Tuning a nanobody against a rosid DUF4219 domain-containing protein

The nanobody covers a largely helical surface of a DUF4219 domain-containing protein from rosids, where exposed aromatic and aliphatic side chains lie among charged ones. Nothing here has been made or tested at the bench, so structures and binding effects alike are predictions.

Target: MGKRSLPFHYPLLTKDNYDSWSICVKAILGSQGAWEIVSSGYEVPEDEMNLNQGQKDALEKNQKKDQHAISIIHQCLNDLTFEYVANTTTSKEAWDILGKSFKGVEKVKKIRVQTLISEFEAL

Starting nanobody: QVQLAESGGGLVQPGGSLRLSCSASGGRGTFYKMGWYRQAPGKQRELVASIFILIDGITNYADSVKGRFTISRDNVEKRVYLEMNNLKPEDTAVYYCNAESVNGDYWGQGTQVTVSS

Co-folded model of the target and the binder:
């Protein structure tokens, strides 16, 4: 077996793979030094007019790191999911919405299965 | 700033039907779930129905409304509907639209539904 191009080095999020997808994407973000800005976020000031030059430089550095992180996340989404999270302002917001959405659906599916099992067992 | 606006409440006889509508406007709110809650006088606010935004067709209903109420959304706009059929006096409440995001929840002002002879 010869070496070949790896067409799927960024995993694609589906309704069924959130747990494994998130582990892999966290590892990719971590290897790029980008997981911390996703997991913790950064301070976004309401009024930049009150920032001194050092504070403005730190904000710009965080914004650039965040743009790198969000670009990685976007590459792991299909077009529909990408369009939905494209409205977010930070990578932390995008990441958390994906988690709430896909984990929330899994919980609803579990409740429905337990209900059906209970109804079947009562026959 | 995100704003939610409900409409469609009113007075209806037992066995009747109403359709509530909620629209989201303003701001850049990204929601993962929208839904309806209700609060009767002297009681706590309770979930009626909810719908997930990213995964089509995933809904959840309170047991008391299953088979009578249907939640749906407009895929083009941030709008959600609650179709209420076979209404009963115990459905009388203020109905609130809710939208959930990671930065917090947004609530409408509420619309009164009264089921009475």

Numbering runs sequentially along each chain, without an antibody scheme. Initially, the binder's CDR1 lies against target Y84, T88, I97, K100 and S101. CDR2 reaches from target Y84 past F102 and V105 to R112, and CDR3 rests on target E93, D96 and I97. Each round alters the best binder so far, the incumbent, and is compared with it.

Round 1 tries L54V in CDR2, and predicted binding is level with the incumbent. Leucine packs against target Y84, S101 and F102, while the shorter valine only brushes that area. Binder T30 and F31 lose their hold on target Y84, but framework R73 gains a hydrogen bond to it, perhaps compensating. Leucine stays.

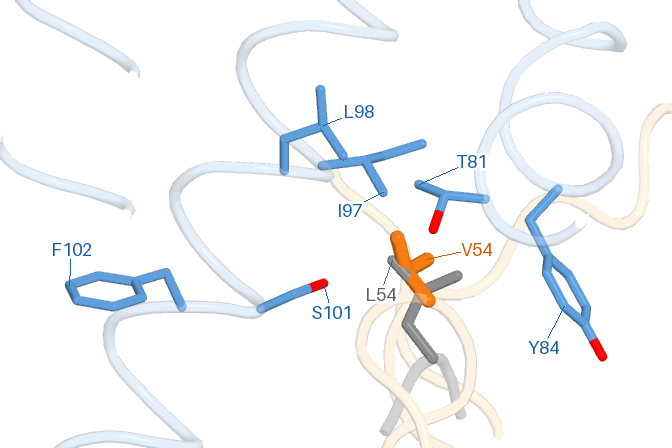
L54V near target Y84, S101 and F102, with the old side chain gray, the new one orange and target residues blue. Only one of the repeated predictions is pictured each time, with dashes for its possible hydrogen bonds; the text follows the consensus of the predictions, so the two can differ.

In round 2, the I53L substitution in CDR2 is predicted to help binding. Both side chains pack on target Y84, so the contacts don't explain the gain, though leucine's branch point, farther from the backbone, may suit the ring better. This becomes the incumbent.

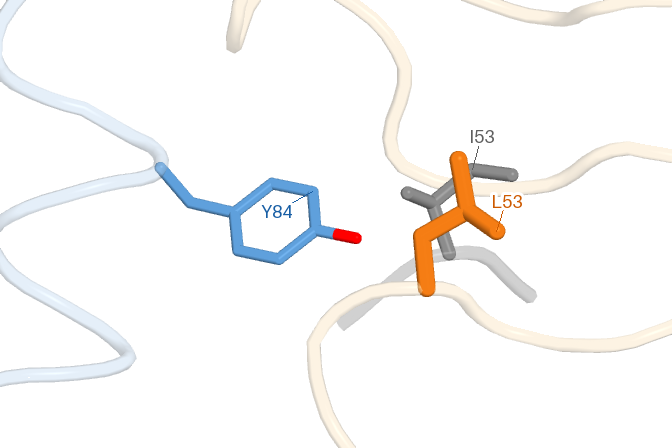
I53L beside target Y84.

The short version for round 3, F31Y with F52G and I55F: much worse predicted binding. The model cannot place this variant reliably. Binder F31 only grazed the target, but F52 covered target G104, V105 and V108, and I55 met F102 and V105. Stripping one hydrophobic side chain while enlarging another could spoil that fit.

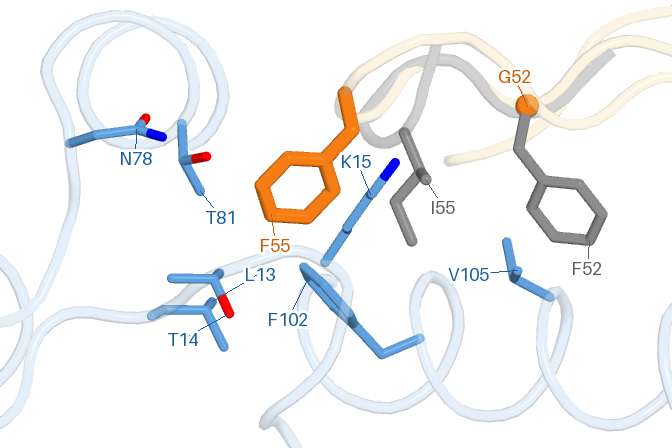
I55F and F52G overlaid on the earlier pose, near target K15, F102 and V105.

Round 4 combines Y32E, L53I and L54W, and computed binding falls far below the incumbent, with no dependable pose. Glutamate puts a charge where tyrosine lay on target I97, K100 and S101, tryptophan may crowd target Y84 and S101, and L53I undoes the earlier gain. Their shares can't be separated.

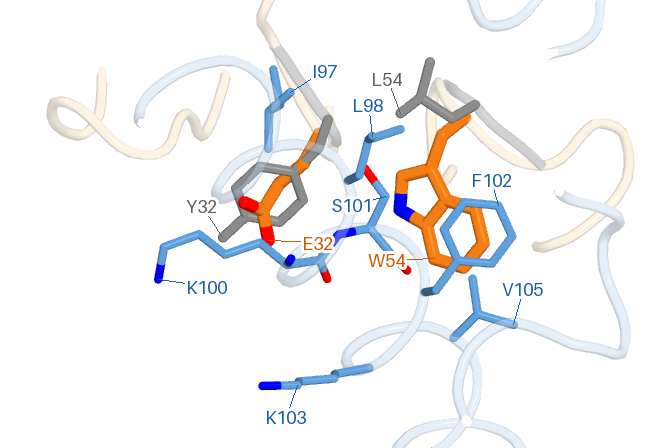
L54W and Y32E overlaid on the earlier pose, near target I97, K100, S101 and F102.

Round 5's lone substitution, Y32W in CDR1, badly hurts predicted binding. Tyrosine's packing on target I97, K100 and S101 gives way to an uncertain placement. Aromatic character evidently isn't enough here; the larger ring may not fit, or the hydroxyl may be missed.

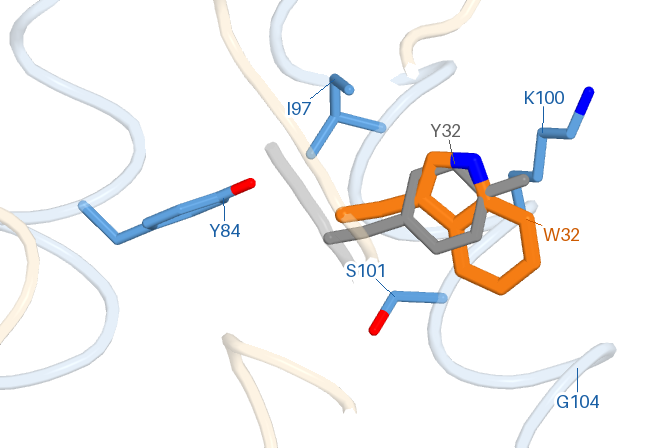
Y32W among target I97, K100 and S101.

For F52G, L53P and L54P in round 6, expect much weaker binding. No convincing complex emerges. Glycine gives up the packing around target V105, and consecutive prolines probably distort the stretch of CDR2 that held two leucines against target Y84.

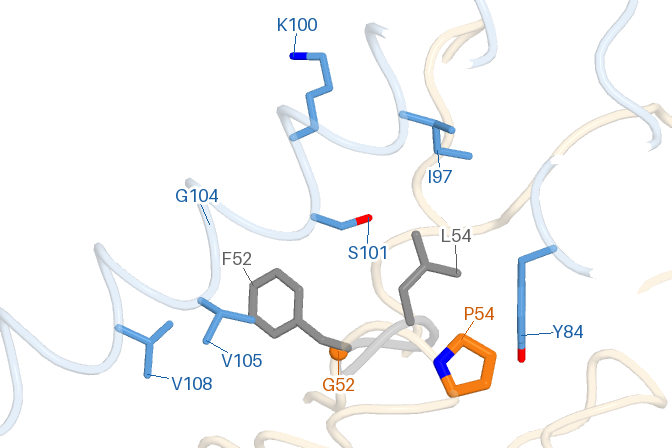
L54P and F52G overlaid on the earlier pose, near target Y84, S101 and V105.

Round 7 brings in G29W, Y32W and I58W, and the modelled result is a large loss, without a trustworthy pose. Binder G29 had no regular contact, and I58 sat on target V105. Since Y32W is so costly alone, we learn little about the other tryptophans.

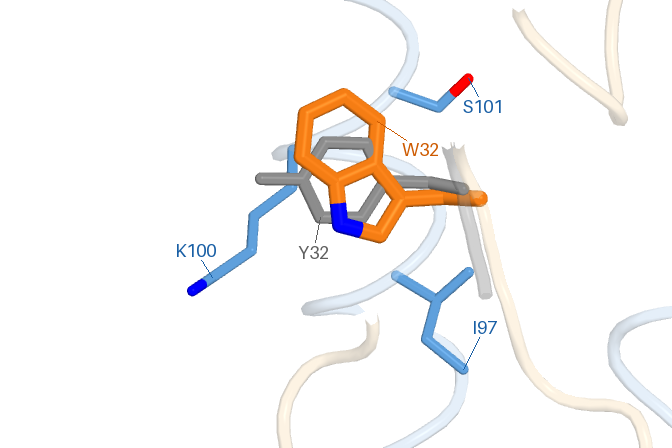
Y32W beside target I97, K100 and S101.

Round 8's R28S in CDR1 is neutral for predicted binding. Arginine skims target N87, serine skims N87, T89 and E93, and binder I55 picks up target S101. Such light contact suggests little is at stake in this background. Arginine stays.

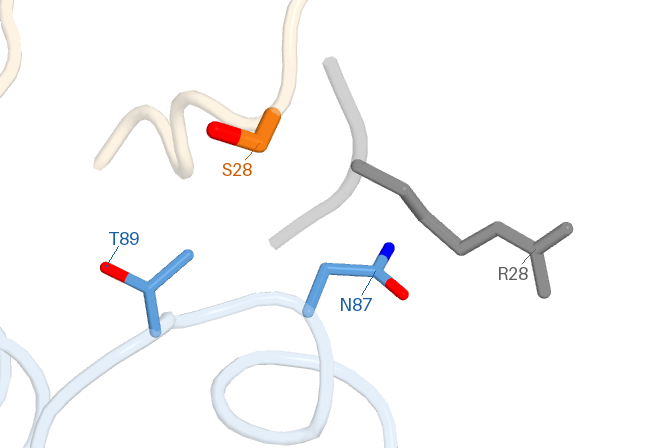
R28S near target N87 and T89, with the old binder overlaid on the new pose.

In round 9, F31V comes out as no real change in computed binding. Phenylalanine only grazes target Y84 and I97, whereas valine makes a backbone hydrogen bond to Y84. Meanwhile binder Y32 slips off target S101 and binder V102 off target K100. The ring seems dispensable, but the incumbent stands.

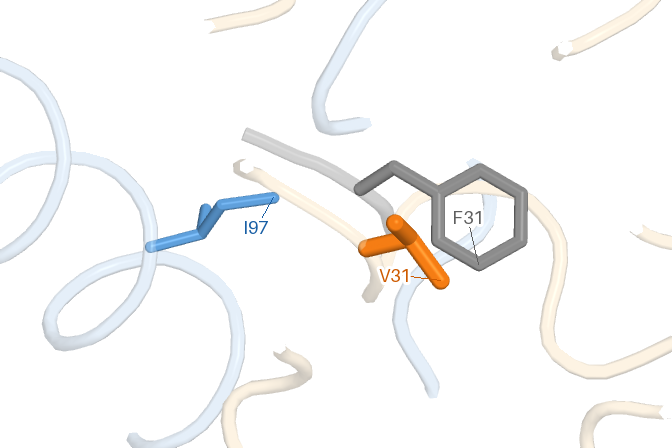
F31V near target I97.

Round 10 tests G29S, T30I and F31I, and predicted binding drops far below the incumbent. The original residues had at most glancing contact with target Y84, E93 and I97, and the variant has no reliable pose, so contacts explain little. Losing glycine's flexibility beside two bulky, branched residues might strain CDR1.

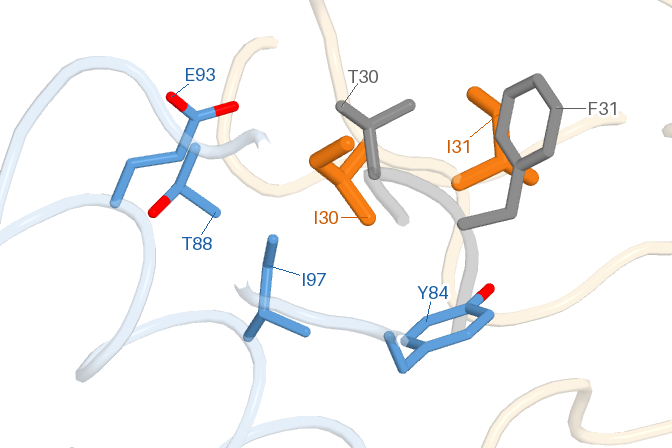
T30I and F31I near target Y84, T88, E93 and I97.

In round 11, T30I, F52N and L54V together help modelled binding. Where threonine made fleeting contact, isoleucine packs on target Y84, T88 and I97, a plausible match for their nonpolar surfaces. Asparagine trades packing around target V105 for a hydrogen bond to the backbone of target S101. Valine keeps leucine's contacts with target Y84 and S101 and adds F102, while binder V102 loses target K100. L54V alone was neutral earlier and T30I appeared in a losing set, so context seems to matter and none gets sole credit. All three carry forward.

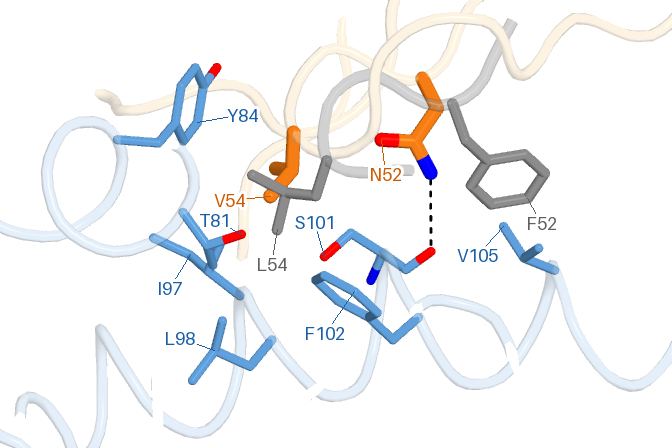
L54V and F52N near target Y84, S101, F102 and V105.

The verdict on round 12, N52L with V54G and V102K: far weaker predicted binding. The pose becomes uncertain. Leucine's side chain cannot hydrogen bond to target S101, glycine leaves nothing against target Y84 and F102, and lysine puts a charge where CDR3 packed on target D96 and I97. Any could contribute.

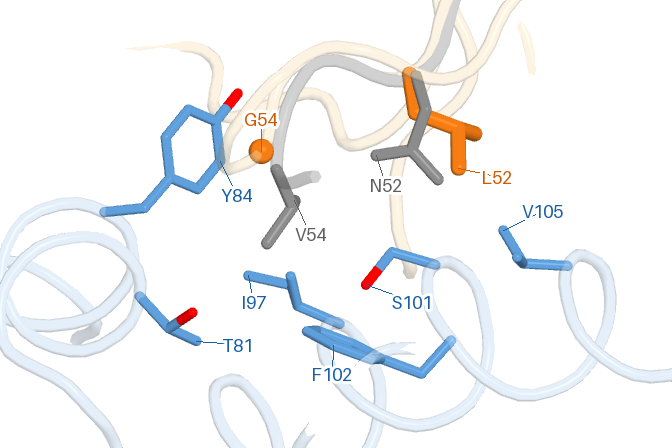
V54G and N52L overlaid on the earlier pose, near target Y84, S101 and F102.

Round 13 examines I30L, Y32W and L53G, and the computed result is a heavy loss, with no settled placement. Y32W may suffice to explain it, replacing the tyrosine on target K100 and S101. Binder positions 30 and 53 also both packed on target Y84, and glycine removes one of those side chains.

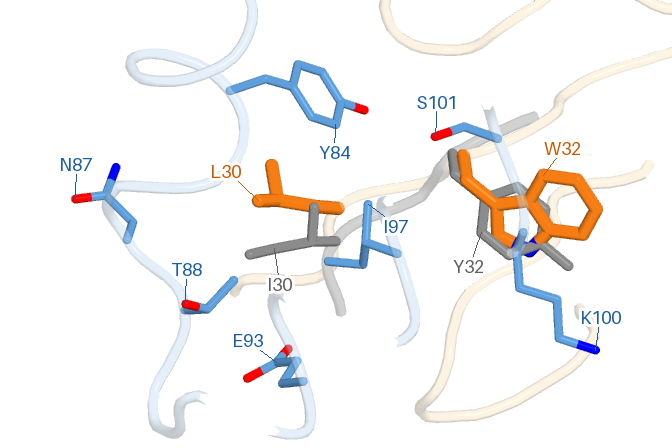
I30L and Y32W overlaid on the earlier pose, near target Y84, T88, I97 and K100.

Round 14's F31Y, I58V and N103R leave predicted binding about the same. Tyrosine preserves the backbone hydrogen bond to target Y84, valine loosens the contact with target V105, and arginine just reaches target E93 where asparagine had no steady partner. These positions look fairly tolerant, though small effects could cancel. None is kept.

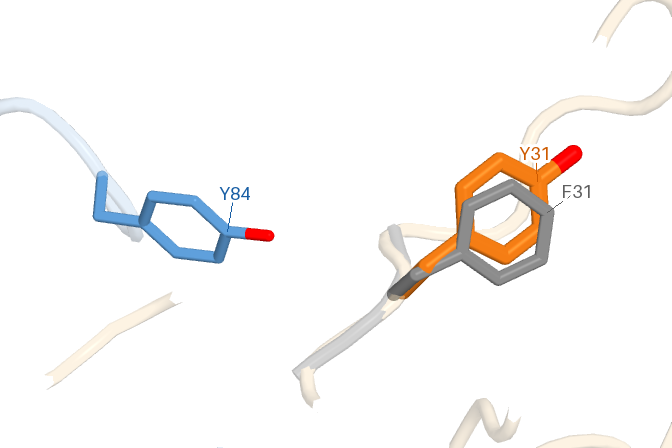
F31Y beside target Y84.

With R28I, L53I and I55S in round 15, expect much worse binding. The model finds no credible pose. In this incumbent, binder R28 hydrogen bonds to target T89, which isoleucine's side chain cannot do. Serine gives up hydrophobic cover on target F102 and V105, and L53I again reverses a favorable substitution beside target Y84.

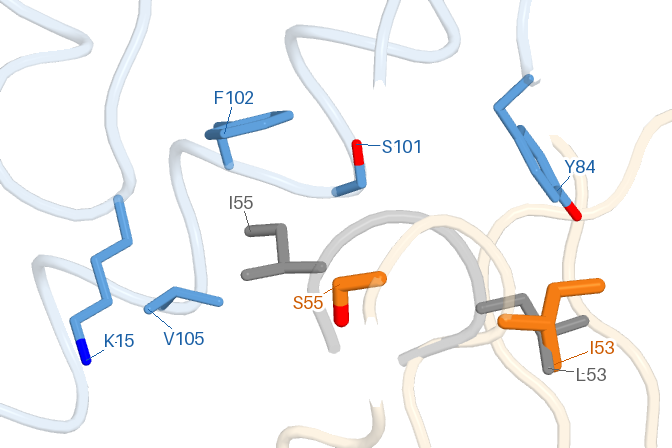
I55S and L53I overlaid on the earlier pose, near target Y84, F102 and V105.

Round 16 tries I30R, N52F and V54T, and predicted binding ends up well short of the incumbent, with the placement unresolved. Arginine and threonine bring polar groups to positions that packed on target Y84, a possible mismatch. Phenylalanine forfeits the hydrogen bond to target S101, though earlier incumbents accommodated it.

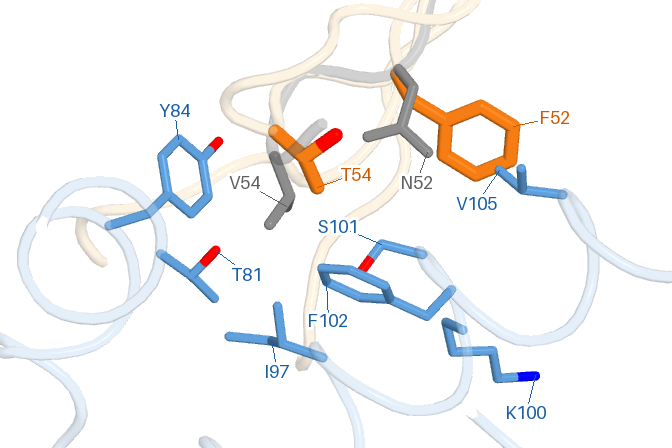
V54T and N52F overlaid on the earlier pose, near target Y84, S101 and F102.

Round 17's S101T, in the binder's CDR3, is neutral for computed binding. Neither serine nor threonine touches the target consistently, which fits the result. Serine stays.

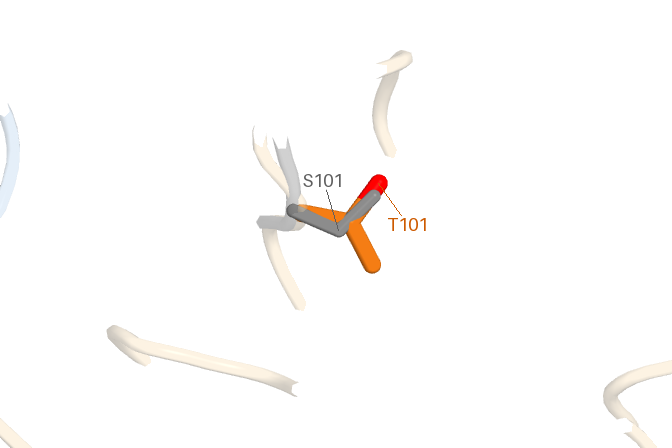
S101T on the binder, with no target residue close enough to draw.

In round 18, K33E, I55V and E100K add up to better predicted binding. Isoleucine packed on target F102 and V105; the smaller valine keeps F102 and exchanges V105 for target K15 and S101. Binder positions 33 and 100 have no steady target contact before or after, so their charge swap might act indirectly, through loop shape. No substitution is isolated, and all three are kept.

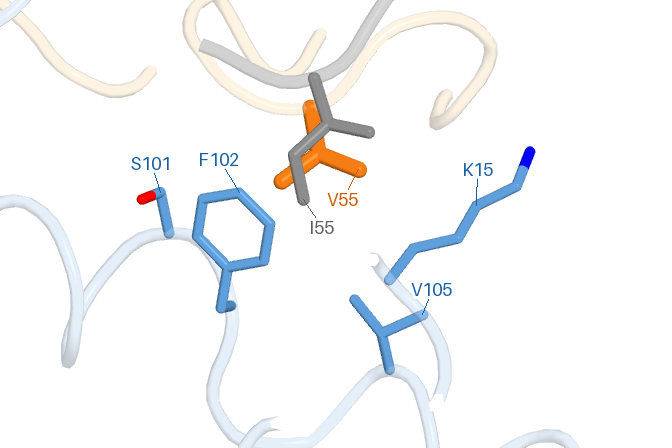
I55V among target K15, S101, F102 and V105.

That variant is the best overall, carrying T30I, K33E, F52N, I53L, L54V, I55V and E100K. It has a confidently modelled interface and is predicted to bind far better than the starting nanobody.

Final nanobody: QVQLAESGGGLVQPGGSLRLSCSASGGRGIFYEMGWYRQAPGKQRELVASINLVVDGITNYADSVKGRFTISRDNVEKRVYLEMNNLKPEDTAVYYCNAKSVNGDYWGQGTQVTVSS

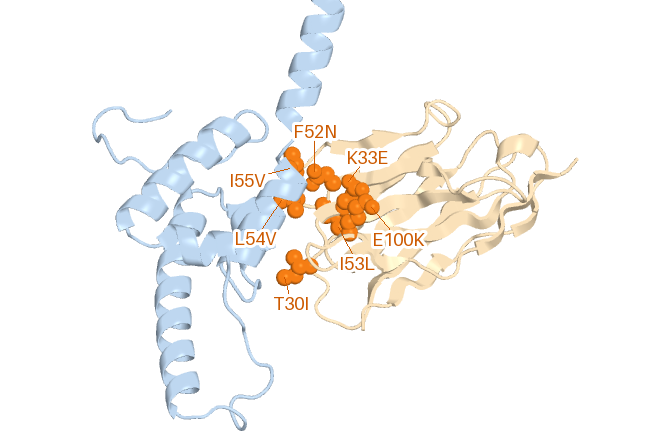
The final complex, target pale blue and binder pale orange, with side chains that differ from the start as orange spheres.

For this target, the predictions favor modest aliphatic side chains over its hydrophobic patches. That means leucine at binder 53 and valine at 54 against target Y84, valines at 54 and 55 against target S101 and F102, and isoleucine at 30 against target T88 and I97. Binder I58 covers target V105, and binder V102 meets target D96 and I97.

Around that core, the favored design keeps tyrosine at binder 32 against target K100 and asparagine at 52 bonded to the backbone of target S101. Binder R28 hydrogen bonds to target T89 and forms a salt bridge with target E93, although serine served equally earlier. Binder 31 bonds to target Y84 through backbone and tolerates valine or tyrosine.

The clearest thing to avoid is tryptophan at binder 32. The predictions also disfavor glycine or proline at 52 to 54, large aromatics at 54 or 55, and polar or charged replacements at the packing positions, though those warnings rest on combined substitutions.